Designing a minibinder for the zebrafish UPF0538 protein C2orf76 homolog

A binder at this site must accommodate charged, polar and oily groups lying side by side. The target, the UPF0538 protein C2orf76 homolog of Danio rerio, presents strands bearing basic residues, loops bearing acidic ones, and a helical patch of proline and phenylalanine. The binder has 71 residues and meets this surface with two helices and adjoining loops.

Target: MMCDRAVLTVRLVRSFEHRNFKPLVFKDVNLDQTVDEFISFVKQDISVRAGLPPPFRKFDYDTLKIIHQAHGAKTNELVMSLEDDEKLILREGCRLRACGVANETELAFFKMTDYIKFKADPHSEW

Starting binder: GIEERMKEKAKEFEEYNREELEEYGASFDDVLEFAAMTIESDIERGLYSPEELRALIRHYIEILEKLRAEQ

Backbone model:
């Protein structure tokens, strides 16, 4: 029960190409909520969060993906794999825990159409 | 040559930051922060030679001055 409350980092991705992103920390996250519930919560939080530039508040993020490697918070490189989408993208209707989210998990939050476009570019590499 | 290729590449930078200013409500100070992120990304991705990066960044600076003047 006490282990059901997690600290998660959500990396807001305004742009993959320009690597324009900002990490946010969410404490006391209930891992038994659904992905849809968590997305709604994050969107509400960022809409009123002081200190975020307006583009980060206004952008229409729609997809969460687990960032596999914990080292990424301090590197000069985004460590999210462009692979394993089926495994790492959180599915609608799934509960966070069932999708593989645990305490200290880092998630990327982005627009799927931007992600698809970025992956299709032959010069794309993260 | 290099200058022309990098000038063409820099058009994507202009389009992106113009969208941030005009559609997403960025201030010019926000755009400066975003430009730093773009430059960091360009360096880290290793897609450009040092000579190409110098040209690209010169064009970024020209674009930033243009965008500032329009504010």
């Amino acid at each position: 029960m006490m282990c059901d409350r997690a600290v998660l980092t959500v990396r807001l991705v305004r742009s993959f190409e320009h690597r324009n992103f900002k990490p946010l920390v969410f404490k006391d996250v209930n891992l038994d909520q659904t992905v849809d519930e968590f997305i709604s919560f994050v969107k509400q939080d960022i809409s009123v969060r002081a200190g975020l530039p307006p583009p980060f508040r206004k952008f229409d993020y729609d997809t969460l993906k687990i960032i596999h490697q914990a080292h990424g918070a301090k590197t000069n490189e985004l460590v999210m794999s462009l692979e394993d989408d089926e495994k790492l993208i959180l599915r609608e209707g799934c509960r966070l825990r069932a999708c593989g989210v645990a305490n200290e998990t880092e998630l990327a939050f982005f627009k799927m159409t931007d992600y698809i476009k970025f992956k299709a570019d032959p010069h794309s590499e993260w | 040559g290099i200058e022309e290729r990098m000038k063409e590449k820099a058009k994507e930078f202009e389009e992106y930051n113009r969208e941030e200013l005009e559609e997403y409500g960025a201030s010019f100070d926000d755009v400066l922060e975003f430009a730093a992120m773009t430059i960091e990304s360009d360096i880290e991705r290793g897609l450009y030679s040092p000579e190409e990066l110098r040209a690209l960044i010169r064009h970024y600076i020209e674009i930033l001055e243009k965008l500032r003047a329009e504010q």

All structures and binding outcomes here are computed predictions, not measurements. Each round makes one binder mutation in the parent sequence, the best design so far, and is judged against it.

1. Q: Binder E44, in helix 2, only grazes target R19, N76 and E77. Is the predicted effect of E44N on affinity positive, negative or null? A: Negative. N44 holds no stable contact, and other interactions disappear, including binder T38's hydrogen bond to target H18 and binder M37's contact with target N20. The cost may therefore be indirect.

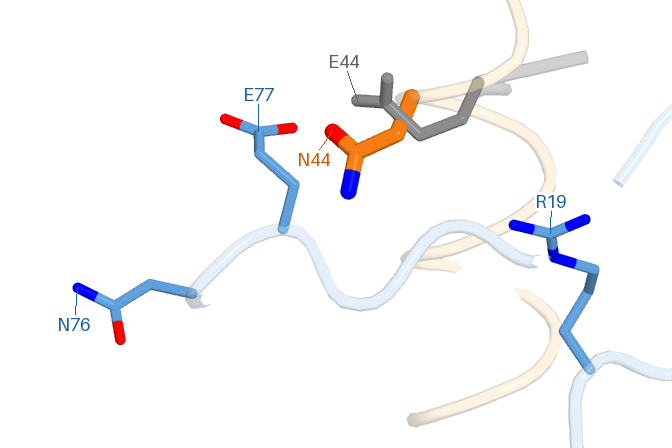
E44N near target R19, N76 and E77, with the old side chain gray, the new one orange and target residues blue. These views use one predicted model apiece and draw its polar contacts as dashes; the text goes by what most predictions agree on, which may be fewer bonds.

2. Q: Binder S41, in helix 2, rests against target R19. Rate S41D: does it help, hurt or leave predicted binding alone? A: It hurts badly, and the binder cannot be placed reliably. An acid beside arginine looks attractive, but target E77 is also nearby and may repel it.

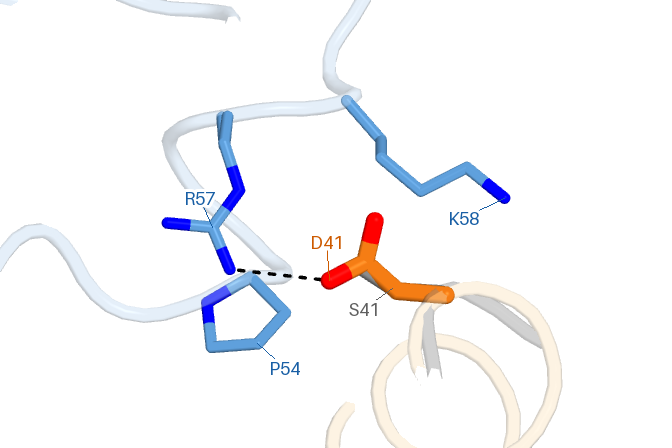
S41D with target P54, R57 and K58, the parent overlaid on the new pose.

3. Q: Binder E12, in helix 1, lies near the like charge of target E17. Does E12P bind more poorly in the model, as my colleague expects? A: Yes, far more poorly, with no dependable binding arrangement. Proline removes the repulsion but cannot donate a backbone hydrogen bond, so it probably disrupts the helix.

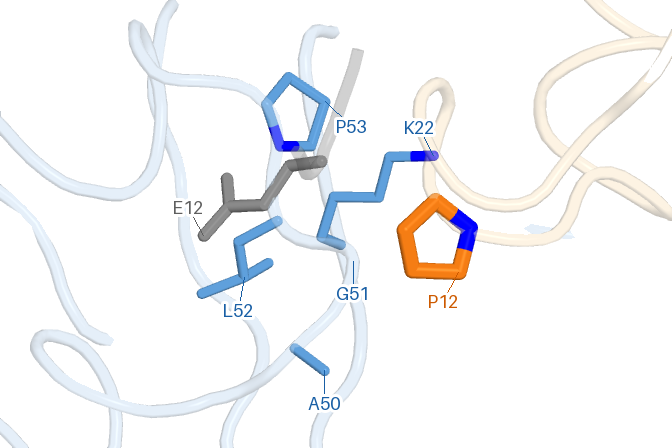
E12P with target K22, A50, G51, L52 and P53, the parent overlaid on the new pose.

4. Q: Binder T38, in helix 2, touches and hydrogen-bonds to target H18. Is the computed effect of T38S positive, negative or null? A: Negative. Serine bonds to target N20 and the H18 backbone, but binder M37 loses target N20. Threonine's methyl group may provide a fit that hydrogen bonds cannot replace.

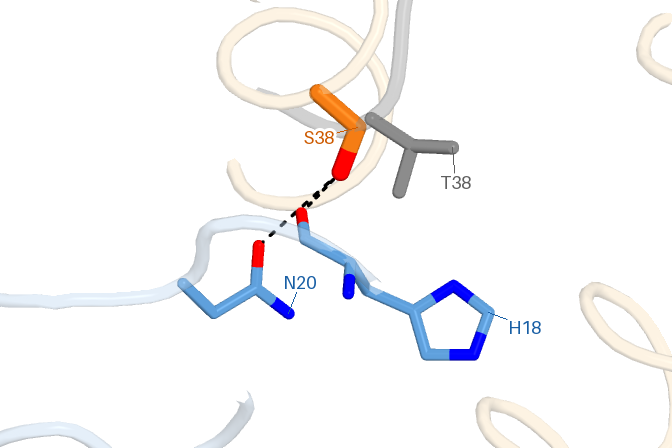
T38S beside target H18 and N20.

5. Q: Binder S41 still lies against target R19. Is S41E predicted to help, hurt or be neutral? A: It hurts greatly, again leaving the binder's placement uncertain. The longer reach does not rescue an acid, suggesting that this spot tolerates negative charge or added bulk poorly.

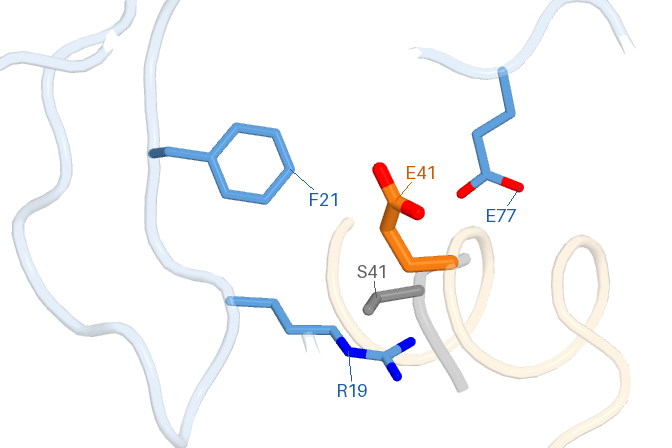
S41E with target R19, F21 and E77, the parent overlaid on the new pose.

6. Q: Binder Y16, in helix 1, nestles against target S15 and H18 and hydrogen-bonds to target N20. My colleague thinks Y16T binds more tightly; does the prediction agree? A: No, predicted binding is far weaker. Threonine merely brushes target R14, the binder shifts, and binder E20 and Y24 leave target P55. The ring probably anchors this helix.

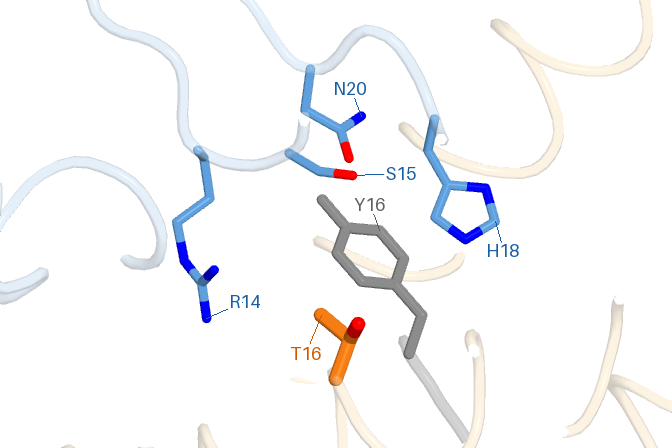
Y16T among target R14, S15, H18 and N20.

7. Q: Binder L47, in a loop, scarcely reaches target H123. Is the effect of L47T on modelled affinity positive, negative or null? A: Essentially null, so L47 stays. Threonine bonds to the backbone of target S124 and E125 and touches E125 and W126. Losses elsewhere, including binder R45's bond to the target H123 backbone, may offset these gains.

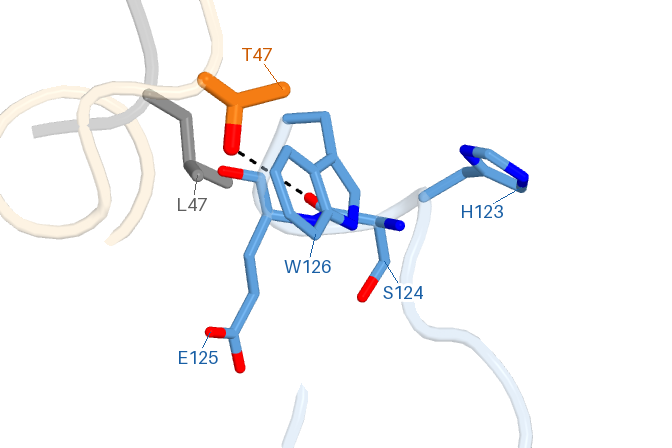
L47T beside target H123, S124, E125 and W126.

8. Q: Binder Y16 contacts target S15, H18 and N20. Rate Y16W for predicted binding: helps, hurts or neutral? A: Hurts. Tryptophan keeps those partners and adds target R14, but binder Y24 loses target F59 and binder T38 loses its bond to target H18. The larger ring may nudge its neighbours out of place.

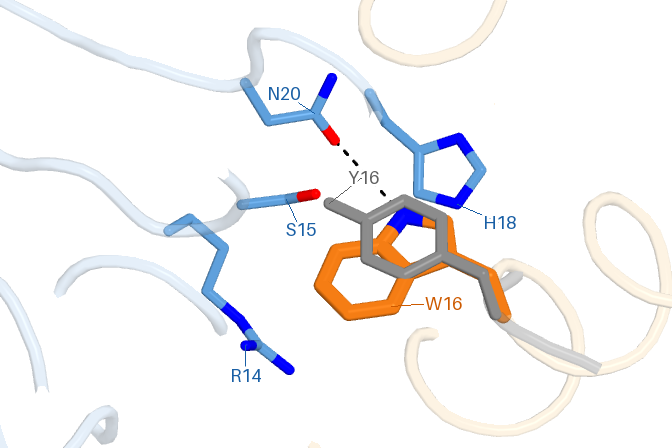
Y16W among target R14, S15, H18 and N20.

9. Q: Y16Q replaces the same ring, set against target S15, H18 and N20, with an amide. Is it true that modelled binding weakens? A: Yes, by a large margin. Glutamine hydrogen-bonds to target S15, but the binder moves, and its Y24 and A26 leave target P55. A polar group apparently cannot substitute for the aromatic surface.

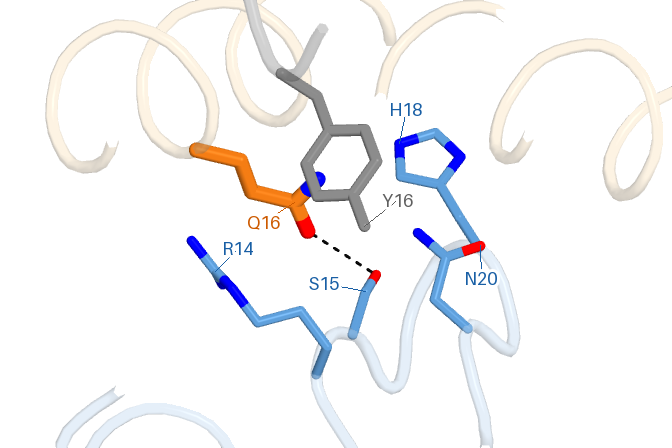
Y16Q among target R14, S15, H18 and N20.

10. Q: Binder F34, in helix 2, presses on target N20, P53, P55 and F56. Is the predicted effect of F34L positive, negative or null? A: Positive, and F34L enters the parent sequence. Leucine keeps all but P53, and its backbone hydrogen-bonds to target N20. Binder M37 gains target F56, and binder Y16 gains target R14. A smaller hydrophobic residue may let the helices settle better.

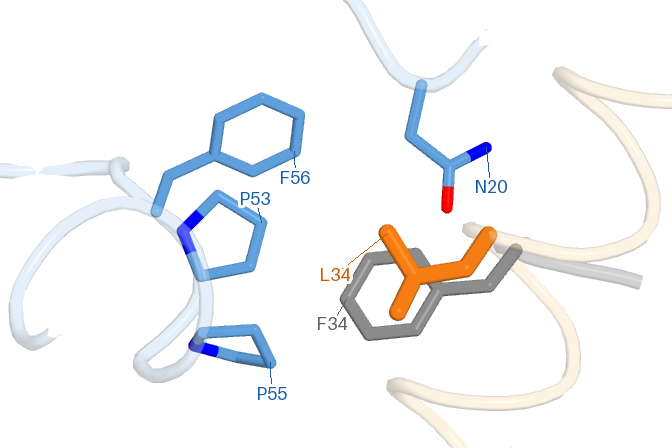
F34L against target N20, P53, P55 and F56.

11. Q: In this parent sequence, binder E44 sits near the like charge of target E77. Does E44N help, hurt or leave computed affinity unchanged? A: It helps and is carried forward. N44 again has no lasting contact, so relief of repulsion is the likely reason. The same mutation hurt in round 1, showing that its predicted value depends on F34L.

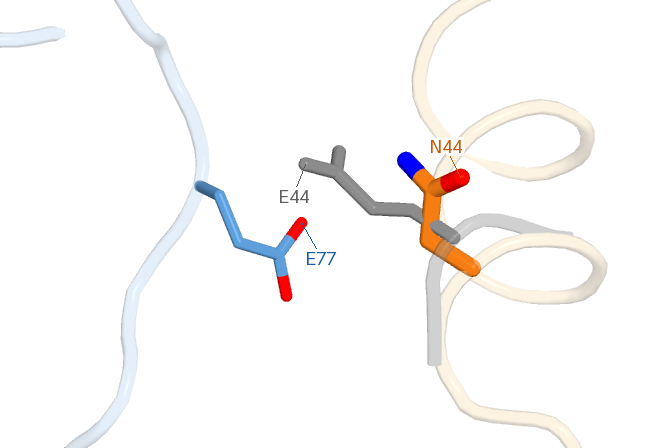
E44N near target E77.

12. Q: Binder R45, in helix 2, leans on target R19 despite their shared charge and bonds to the target E125 backbone. Is my colleague right to expect stronger predicted binding from R45D? A: No, it is far weaker, and no trustworthy arrangement emerges. Aspartate could complement R19, but it lacks arginine's reach and may be repelled by target E77 and E125.

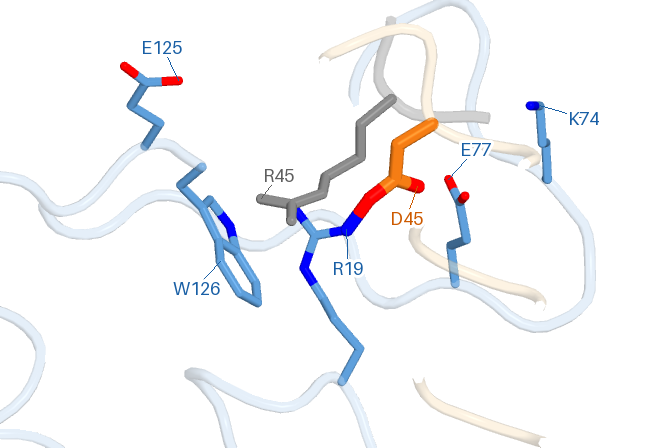
R45D with target R19, K74, E77, E125 and W126, the parent overlaid on the new pose.

13. Q: Binder E20, in helix 1, forms a salt bridge with target R14 and touches target P55. Is the modelled effect of E20N positive, negative or null? A: Positive, so E20N is kept. The asparagine hydrogen-bonds to R14 and retains P55, while binder E19 takes over the salt bridge. Binder D42 and R45 also pair with target R19 and E77, respectively. The gain may come from this rearranged charge network.

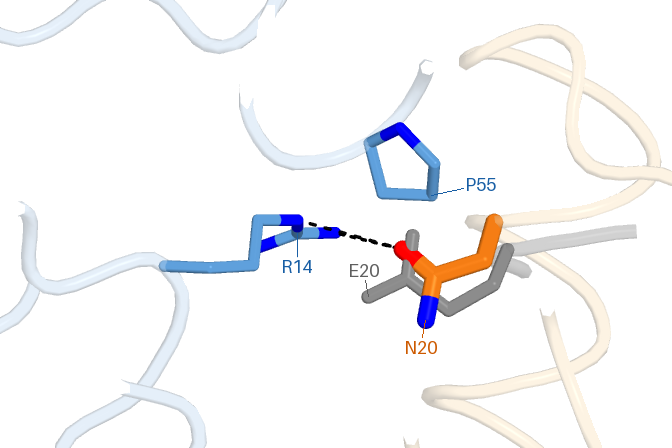
E20N beside target R14 and P55.

14. Q: Binder T38 now touches target H18 and hydrogen-bonds to its backbone and to target N20. Rate T38D in the model: helps, hurts or neutral? A: Hurts. Aspartate still touches and bonds to H18, but the bond to target N20 goes, as do the salt bridges of binder D42 and R45. The added charge probably unsettles that network.

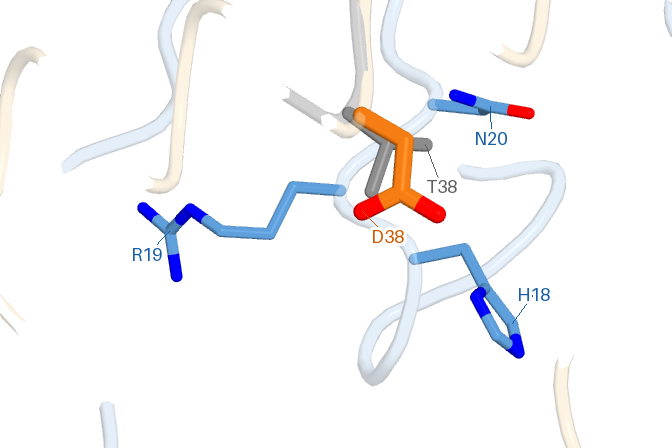
T38D beside target H18, R19 and N20.

15. Q: Binder A26, in the loop between the helices, sits on target P55. Is it true that A26I is predicted to bind more poorly? A: Yes. Isoleucine still meets only P55, while binder Y16 loses packing with target R14 and N20, and binder E19 loses its salt bridge. The extra bulk may displace helix 1.

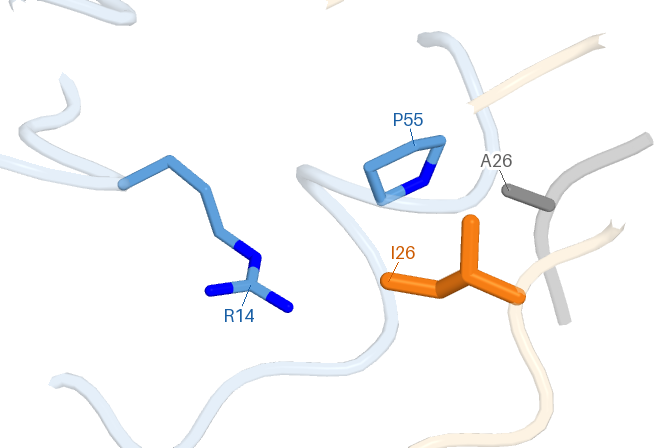
A26I near target R14 and P55.

16. Q: Binder Y24, in the same loop, spans target R14, P55, K58 and F59. Is the computed effect of Y24D positive, negative or null? A: Negative. Aspartate keeps P55 and forms a salt bridge with R14, but gives up K58 and F59. Binder E19 and N20 also lose their bonds to target R14, so the new bridge seems to compete with existing interactions.

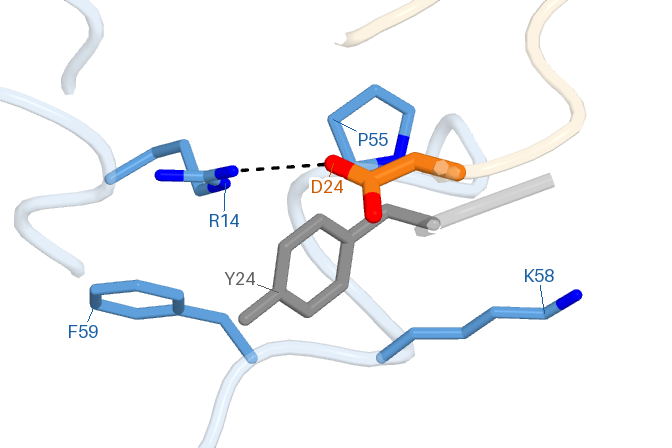
Y24D among target R14, P55, K58 and F59.

17. Q: Binder L34 contacts target N20, P53, P55 and F56. Is L34M expected to help, hurt or be neutral? A: About neutral, and leucine stays. Methionine loses P53 but preserves the rest, including the backbone hydrogen bond. Either non-aromatic hydrophobic chain appears to suit this patch.

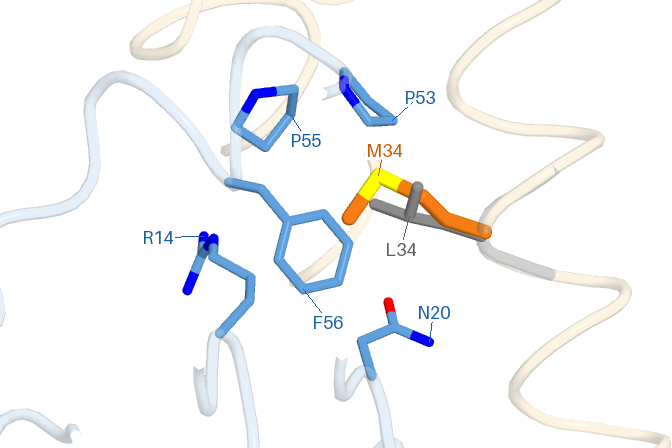
L34M with target R14, N20, P53, P55 and F56.

18. Q: Binder T38 bonds to target N20 and the H18 backbone. My colleague expects T38Y to bind more tightly; does the model agree? A: No, predicted binding is much weaker. Tyrosine lies against target H18 and R19 but makes neither bond, and binder M37 loses target F21 and N76. The ring is probably too large here.

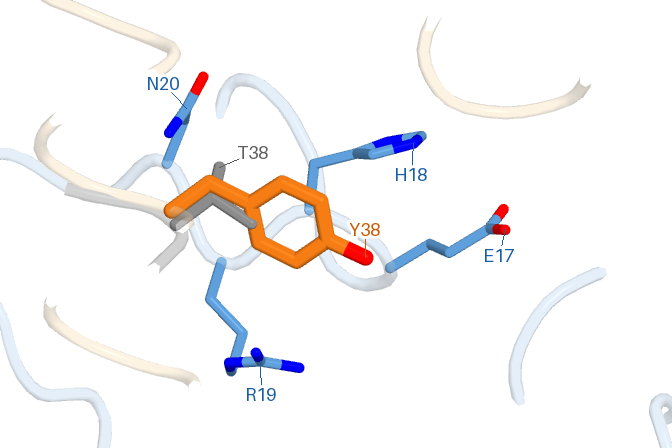
T38Y among target E17, H18, R19 and N20.

The best design is E20N/F34L/E44N. It is predicted to bind far better than the start, with a confidently modelled interface.

Final binder: GIEERMKEKAKEFEEYNRENLEEYGASFDDVLELAAMTIESDINRGLYSPEELRALIRHYIEILEKLRAEQ

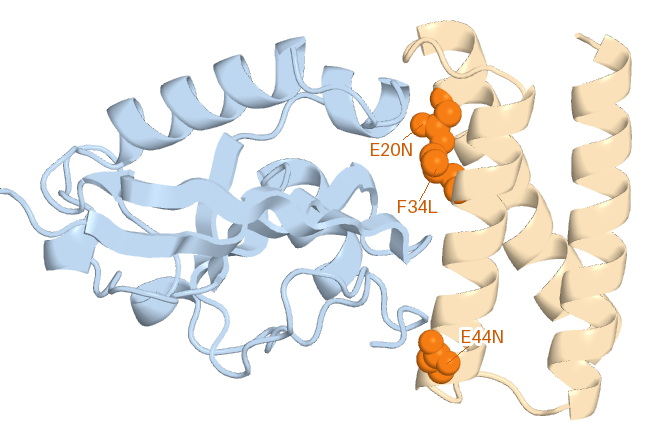
The final complex, with the target pale blue, the binder pale orange and the side chains that differ from the start as orange spheres.

The predictions favor tyrosine at binder position 16, against target R14, S15, H18 and N20, and at position 24, across target R14, P55, K58 and F59. Around target P55, they prefer a small residue at binder position 26, leucine or methionine over phenylalanine at 34, and a neutral amide at 20, with binder E19 pairing with target R14.

Along binder helix 2, they favor threonine at 38 for its compact shape and hydrogen bonds, serine at 41, and arginine at 45, which reaches target E77 and W126. Asparagine at 44 is favored with L34 but not with F34.

They disfavor acids at binder positions 24, 38, 41 and 45, even though target arginines lie close by. Also best avoided are proline at 12, extra bulk at 26 or 38, trimming 38 to serine, and either enlarging or removing the ring at 16.